# A nanobody against a bacterial thioredoxin-like fold protein

The nanobody covered a surface made of a short helical stretch, the largely hydrophobic loop that follows it, and a neighbouring loop near the target's N-terminus. The target was a bacterial thioredoxin-like fold domain-containing protein, possibly a single domain of it.

Target sequence: MKIKVLGTGCAKCDQLERDVINCLAEMDVAADVEKVKDINKIMDYKVMLTPALVINDKVKVSGKAPKKTEIEKLIKEELS

Starting nanobody: QVQLQESGGGLVQAGGSLRLSCAASGRTFNILQMGWFRQAPGKEREFVAAVIWRDGSGYNADSVKGRFTISRDNAKNTVSLQMNSLKPEDTAVYYCAAVRLNSETGRLEYYWGQGTQVTVSS

Structure prediction before any mutation:
Amino acid sequence: MKIKVLGTGCAKCDQLERDVINCLAEMDVAADVEKVKDINKIMDYKVMLTPALVINDKVKVSGKAPKKTEIEKLIKEELS
Amino acid sequence: QVQLQESGGGLVQAGGSLRLSCAASGRTFNILQMGWFRQAPGKEREFVAAVIWRDGSGYNADSVKGRFTISRDNAKNTVSLQMNSLKPEDTAVYYCAAVRLNSETGRLEYYWGQGTQVTVSS
């Protein structure tokens, strides 16, 4: 599972990364987590608003830092 | 500071079409994307479509794919949203949005229009 947090270093971007890492640990799920700050790379994901959460190349959330319960739901969706 | 002005909203019957336009003025250099969001009563604002300015490519939310087409006029800092095959669930306030890079801080700046009402009756 590959998870990317897109954003240029805002407080909401940092909070989202922390919440993702915490959710993975609580769920006992192994995933690669990367924070993407390069604007050109962010544009390649076809998102307008940051922070954005991308799981397995699918944009799950854009323009907000979702609550931990929503993050868990989004991770479960990609576990099938 | 970027100012965004929407136009083209209104009332239309289901199956009909509307074309929205948004013009940017002010400090429009380093705009990276322009696009549209919408918000229906009691719902969160959701993404509709955007254009990546450097290459003019557009992308849409899945809910409007195949029905809505976004385009730009690069010389005029204007984007347009052609909305075809409209459904009652497309009823919302449509907001133009722009993302600008502040090259001094490296941060993204977000600008919003006032919104234009689109109402689709059955």
């Amino acid at each position: 599972m590959k998870i990317k947090v897109l954003g240029t270093g805002c407080a909401k971007c940092d909070q989202l990364e922390r919440d993702v890492i915490n959710c993975l640990a609580e769920m006992d799920v192994a995933a690669d987590v990367e924070k993407v700050k390069d604007i050109n790379k962010i544009m390649d994901y076809k998102v307008m608003l940051t922070p954005a959460l991308v799981i397995n190349d699918k944009v799950k959330v854009s323009g907000k830092a979702p609550k931990k319960t929503e993050i868990e739901k989004l991770i479960k969706e990609e576990l099938s | 500071q970027v100012q965004l002005q929407e136009s083209g909203g209104g009332l239309v019957q289901a199956g009909g079409s509307l074309r929205l336009s948004c013009a940017a003025s002010g400090r429009t250099f380093n705009i990276l994307q322009m696009g549209w969001f919408r918000q229906a009563p009691g719902k969160e604002r959701e993404f509709v479509a955007a254009v990546i300015w450097r290459d003019g490519s557009g992308y849409n939310a899945d809910s409007v794919k195949g029905r809505f087409t976004i385009s730009r006029d690069n010389a005029k800092n204007t984007v347009s949203l052609q909305m075809n095959s409209l459904k009652p669930e497309d009823t919302a306030v449509y907001y133009c949005a722009a993302v600008r890079l502040n090259s001094e801080t490296g941060r993204l700046e977000y600008y919003w229009g006032q919104g234009t009402q689109v109402t689709v009756s059955s």

Residues are numbered sequentially along each chain, not by an antibody scheme. All structures and binding changes described here were computed, and none was observed in an experiment.

The target's helix contributed Ile39, Asn40, Met43 and Asp44, the central loop ran from Lys46 to Thr50, and the N-terminal loop presented Thr8, Gly9 and Cys10. Each step mutated the parent sequence, meaning the best design up to that point, and was judged against it.

## The N-terminal loop and the methionines

In step 1, p.Gly106Glu probably made no difference to binding. This CDR3 position only grazed the target's Thr8, whether as glycine or glutamate, so the added carboxylate apparently found no partner. The parent sequence was kept.

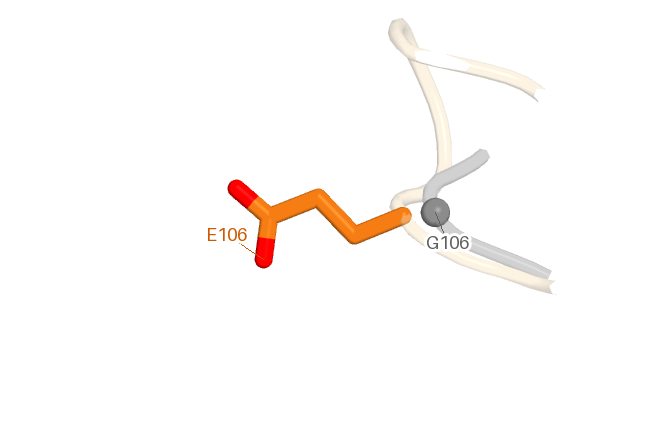
The p.Gly106Glu site, with no target residue near enough to draw; in the close-ups, old side chains are gray, new ones orange and target residues blue. In every panel, a dashed line is a polar contact in that particular model; a bond that most other predictions lack is treated as absent in the text.

Predicted binding after p.Gln33Gly/p.Arg107Lys, in step 2, deteriorated, and the variant could not be placed reliably on the target. In CDR1, Gln33 had lain against the target's Met43 and Met48 and hydrogen-bonded to the Val47 backbone, while Arg107 in CDR3 had only brushed Thr8, Gly9 and Cys10. Losing the glutamine side chain seemed the likelier cause, although the two mutations were not separated.

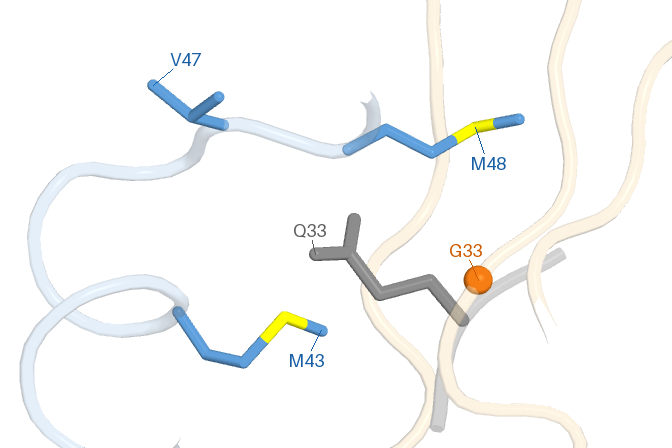
The p.Gln33Gly site with the target's Met43, Val47 and Met48.

After p.Ala97Ser, in step 3, the binder was predicted to hold the target about as tightly as the parent sequence did. Ala97, at the base of CDR3, had packed against the target's Met48, which the more polar serine scarcely reached. Elsewhere, the binder's Leu32 gained contact with Ile39, and its Glu44 lost a salt bridge to the target's Lys64. These shifts may have cancelled out, and the mutation was not kept.

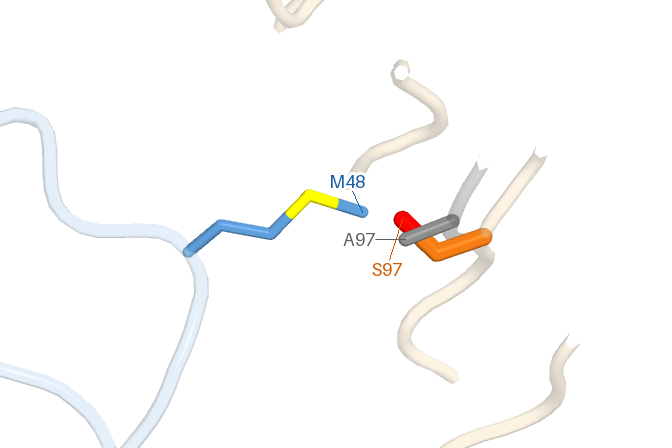
The p.Ala97Ser site with the target's Met48.

## The central loop

The computed affinity conferred by p.Tyr59Ile, in step 4, trailed that of the parent sequence by a wide margin, and no dependable binding geometry emerged. Tyr59 in CDR2 had rested on the target's Lys46 and Val47 and hydrogen-bonded to the backbone of Val47 and Met48. Isoleucine is hydrophobic but shorter and has no hydroxyl, so it presumably could not replace that combination.

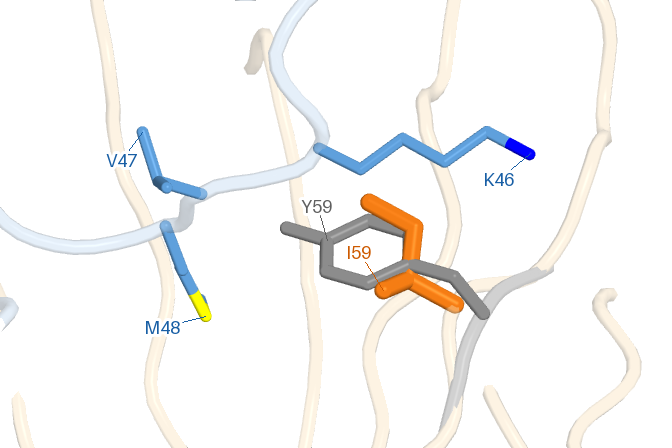
The p.Tyr59Ile variant laid onto the parent's pose, with the target's Lys46, Val47 and Met48.

Given p.Val99Ile/p.Tyr110His, the step 5 variant was expected to roughly equal the parent sequence in binding. Isoleucine kept the contact that Val99 had made with the target's Met48. Histidine packed against Leu49 and Thr50 but lacked the hydrogen bonds from Tyr110 to the Thr50 backbone and side chain. A new bond from the binder's Leu108 backbone to Thr8 may have compensated. Neither mutation was carried forward.

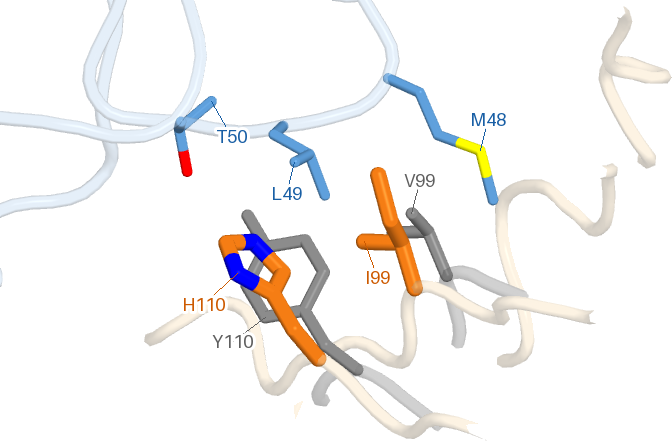
The p.Val99Ile/p.Tyr110His sites with the target's Met48, Leu49 and Thr50.

## The helix and the adjoining loop

In step 6, p.Arg54Tyr/p.Tyr59Met probably impaired binding severely, leaving the binder's placement uncertain. The pair removed both the CDR2 arginine that hydrogen-bonded to the target's Asn40 and the tyrosine that bonded to the central loop's backbone. Flexible, nonpolar methionine would be a poor substitute for the latter, but the loss could not be assigned to either mutation alone.

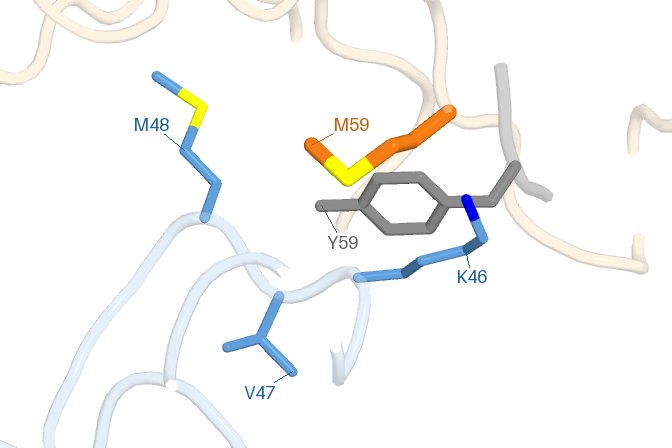
The p.Tyr59Met site with the target's Lys46, Val47 and Met48.

Modelled binding after p.Gln33Arg, in step 7, weakened, with no convincing arrangement of the complex. Arginine can donate hydrogen bonds, but its length and charge may have been hard to accommodate between the target's Met43 and Met48. Together with step 2, this suggested that a neutral side chain of glutamine's size suited the spot, reaching the Val47 backbone while lying against both methionines.

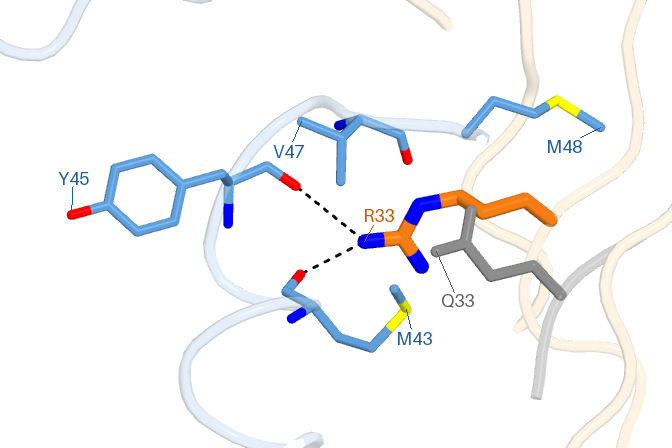
The p.Gln33Arg site with the target's Met43, Tyr45, Val47 and Met48.

After p.Ala50Tyr/p.Arg54Lys, in step 8, the binder was predicted to hold the target far more loosely than the parent sequence did, and its position was unresolved. Ala50 in CDR2 had sat just within reach of the target's Met48, where a tyrosine ring may have been too bulky. Lysine preserved the charge of Arg54 but not the guanidinium group available for bonding to Asn40. Either change could have been responsible.

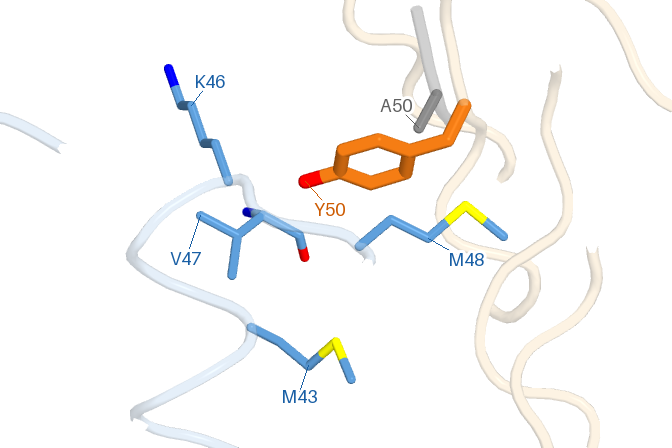
The p.Ala50Tyr site with the target's Met43, Lys46, Val47 and Met48.

The predicted affinity conferred by p.Arg54Ser, in step 9, fell below that of the parent sequence, again without a trustworthy placement. This mutation tested the arginine on its own. Serine was probably too short to reach the target's Asn40, and it offered no positive charge to the nearby Asp44.

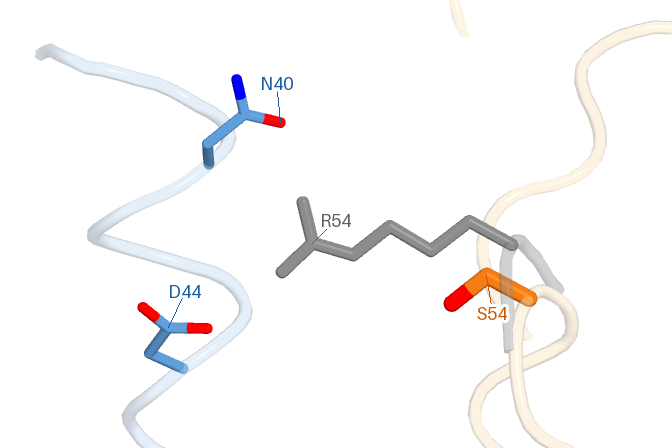
The p.Arg54Ser site with the target's Asn40 and Asp44.

## The two flanks of the interface

Given p.Gly106Glu/p.Arg107Leu, the step 10 variant was expected to surpass the parent sequence in binding, and it became the new parent. The backbone of Glu106 now hydrogen-bonded to the target's Thr8, and the binder's Leu32 gained contact with Ile39. Leu107, like the arginine before it, only skimmed Thr8, Gly9 and Cys10. Since p.Gly106Glu alone had been neutral, the leucine appeared to matter, by itself or together with the glutamate. An uncharged side chain may have settled more easily beside this loop.

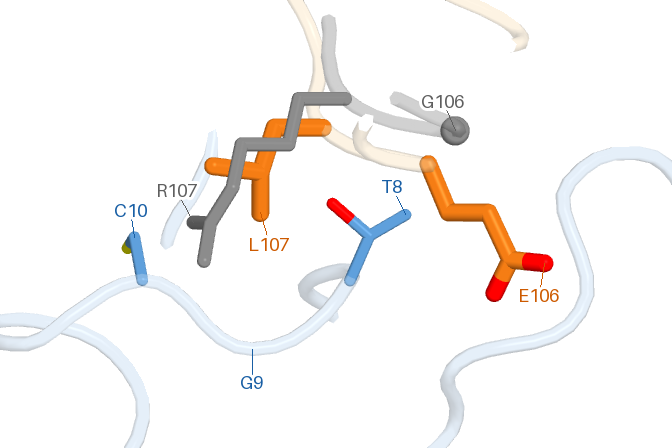
The p.Gly106Glu/p.Arg107Leu sites with the target's Thr8, Gly9 and Cys10.

In step 11, p.Ile52Asp/p.Tyr59Met probably impaired binding greatly, and the binder adopted a different pose. Ile52 in CDR2 had lightly touched the target's Met43, whereas aspartate lay at the edge of Leu49. Met59 also moved to Leu49, without the tyrosine's packing on Lys46 and Val47 or its bond to the Met48 backbone. Losing that anchor and placing a charge near a methionine could both have dislodged the binder.

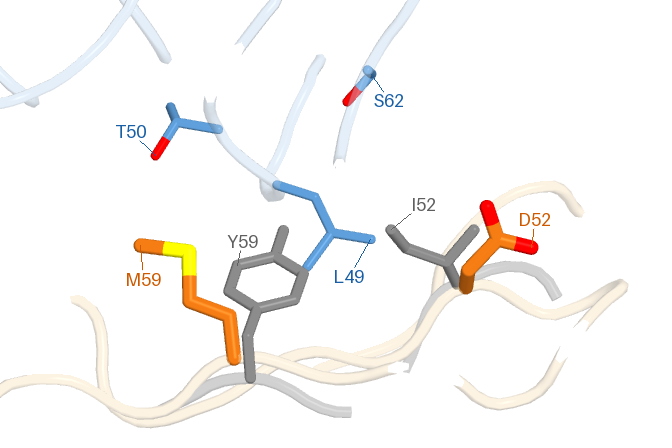
The p.Ile52Asp/p.Tyr59Met sites, with the old binder laid onto the new pose, beside the target's Leu49, Thr50 and Ser62.

Predicted binding after p.Leu32Val, in step 12, improved, and the mutation was carried forward. Both residues packed against the target's Ile39 from CDR1. Elsewhere, the binder's Leu107 closed onto Gly9, while Ala97 lost its packing on Met48. The smaller valine may have let the binder seat differently against the helix, although the contacts did not clearly explain the gain.

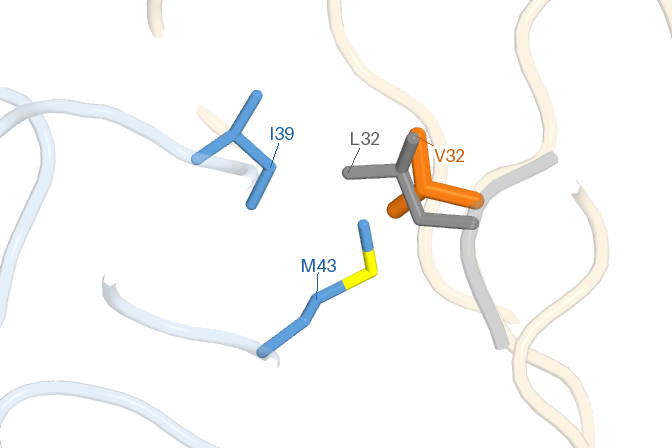
The p.Leu32Val site with the target's Ile39 and Met43.

## The central loop and CDR3

After p.Phe29Asp/p.Val99Ala, in step 13, the binder was predicted to hold the target more tightly than the parent sequence did, and both mutations were kept. Position 29 in CDR1 made no steady target contact before or after. Ala99 only grazed the target's Met48, against which valine had packed. The contacts therefore did not account for the improvement, and neither mutation could be credited alone.

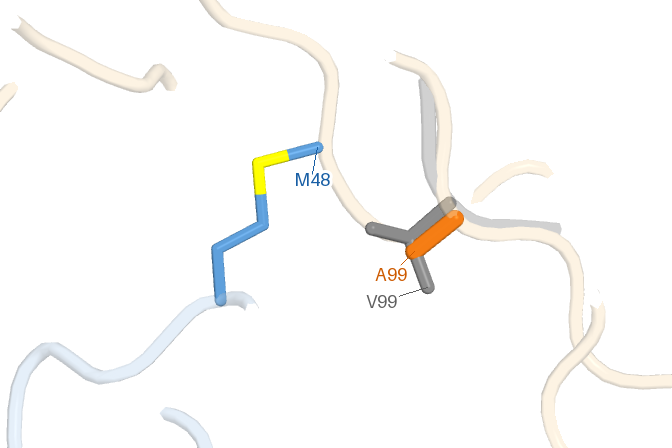
The p.Val99Ala site with the target's Met48.

The computed affinity conferred by p.Tyr59Leu, in step 14, lagged far behind that of the parent sequence, and the complex was poorly defined. Tyr59 had still been lying against the target's Lys46 and bonding to the Met48 backbone. Leucine fared as isoleucine had, suggesting that hydrophobic bulk was not enough without the ring and its hydroxyl.

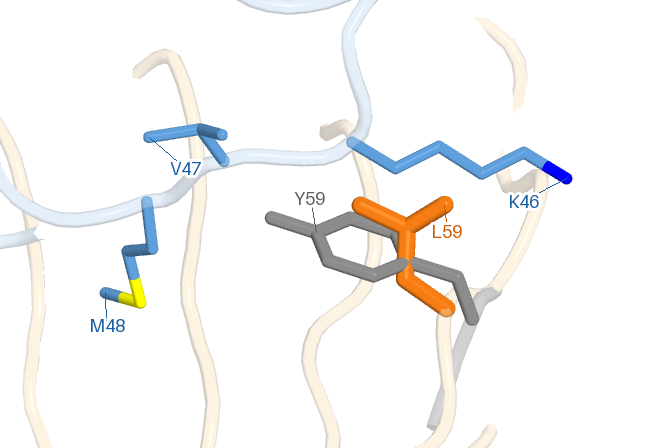
The p.Tyr59Leu variant laid onto the parent's pose, with the target's Lys46, Val47 and Met48.

Given p.Tyr59Gln/p.Tyr110Trp, the step 15 variant was expected to fall far short of the parent sequence in binding, and it had no reliable placement. Glutamine could hydrogen-bond but lacked the tyrosine's reach and flat surface for Lys46. Tryptophan was larger than Tyr110, which had covered the target's Leu49, and had no hydroxyl to offer Thr50. Replacing Tyr59 could have sufficed to explain the loss, so the tryptophan's effect remained unknown.

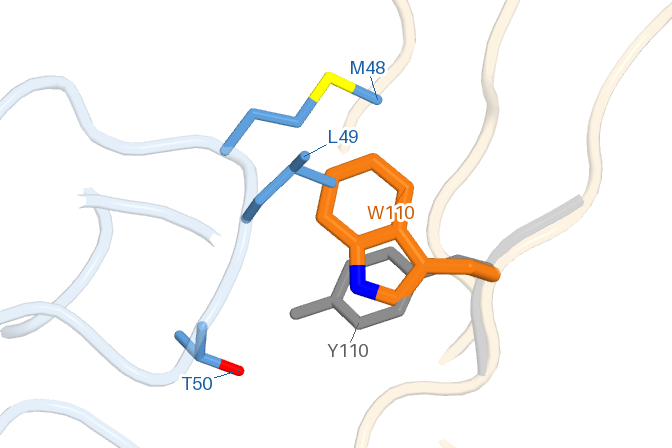
The p.Tyr110Trp site, with the variant laid onto the parent's pose, beside the target's Met48, Leu49 and Thr50.

In step 16, p.Leu107Gly probably impaired binding, and it was not kept. Leu107 had by then been packing against the target's Gly9 and Cys10, whereas glycine made only glancing contact with Thr8 and Gly9. The binder's Leu108 also lost its packing on Thr8. Removing the side chain apparently loosened this stretch of CDR3, which supported a direct role for the leucine.

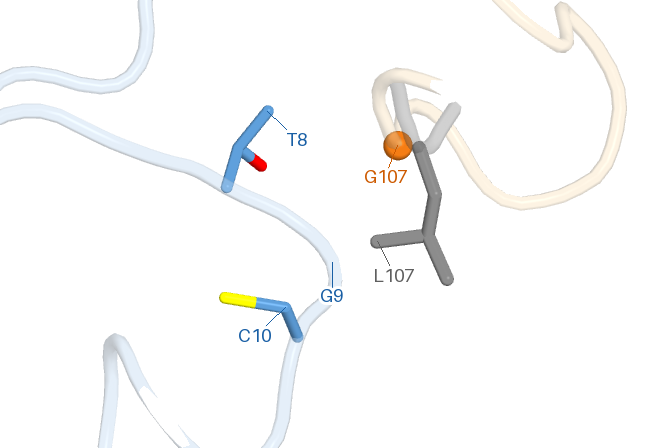
The p.Leu107Gly site with the target's Thr8, Gly9 and Cys10.

## What the target wants from a binder

The best design came from step 13 and carried p.Phe29Asp/p.Leu32Val/p.Val99Ala/p.Gly106Glu/p.Arg107Leu. It was predicted to bind far better than the starting nanobody, with moderate confidence in the modelled interface.

Final nanobody: QVQLQESGGGLVQAGGSLRLSCAASGRTDNIVQMGWFRQAPGKEREFVAAVIWRDGSGYNADSVKGRFTISRDNAKNTVSLQMNSLKPEDTAVYYCAAARLNSETELLEYYWGQGTQVTVSS

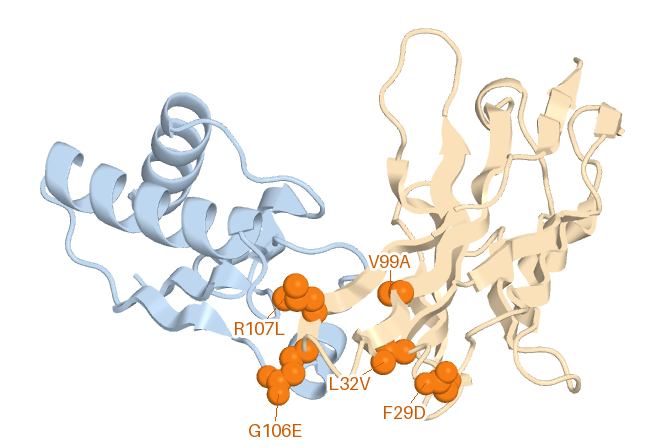
The final complex, with the target in pale blue, the binder in pale orange and side chains that differ from the start as orange spheres.

The predictions favored a binder that covered the central loop's hydrophobic side chains while hydrogen-bonding to its backbone. Tyr59 was the clearest requirement, since every variant lacking it fared far worse. Gln33 bonded to the target's Val47 backbone beside the methionines, and framework residues Phe37 and Trp112 covered Leu49, with Phe37 also meeting Met48. Tyr110 engaged Leu49 and Thr50, though histidine was tolerated there alongside p.Val99Ile.

On the helix, the predictions favored a long, positive side chain at binder position 54, where arginine finally bonded to Asn40 and formed a salt bridge with Asp44. Aliphatic residues suited Ile39 and Met43, with valine preferred to leucine at binder position 32. The N-terminal loop was best met by leucine at binder position 107 and by backbone hydrogen bonds from Glu106 and Leu108 to Thr8.

The predictions argued against replacing Tyr59, shortening Arg54, putting arginine at position 33 or stripping the side chain from position 107. Bulk at position 50 and a negative charge at position 52 were also suspect, although each was tested only alongside another mutation.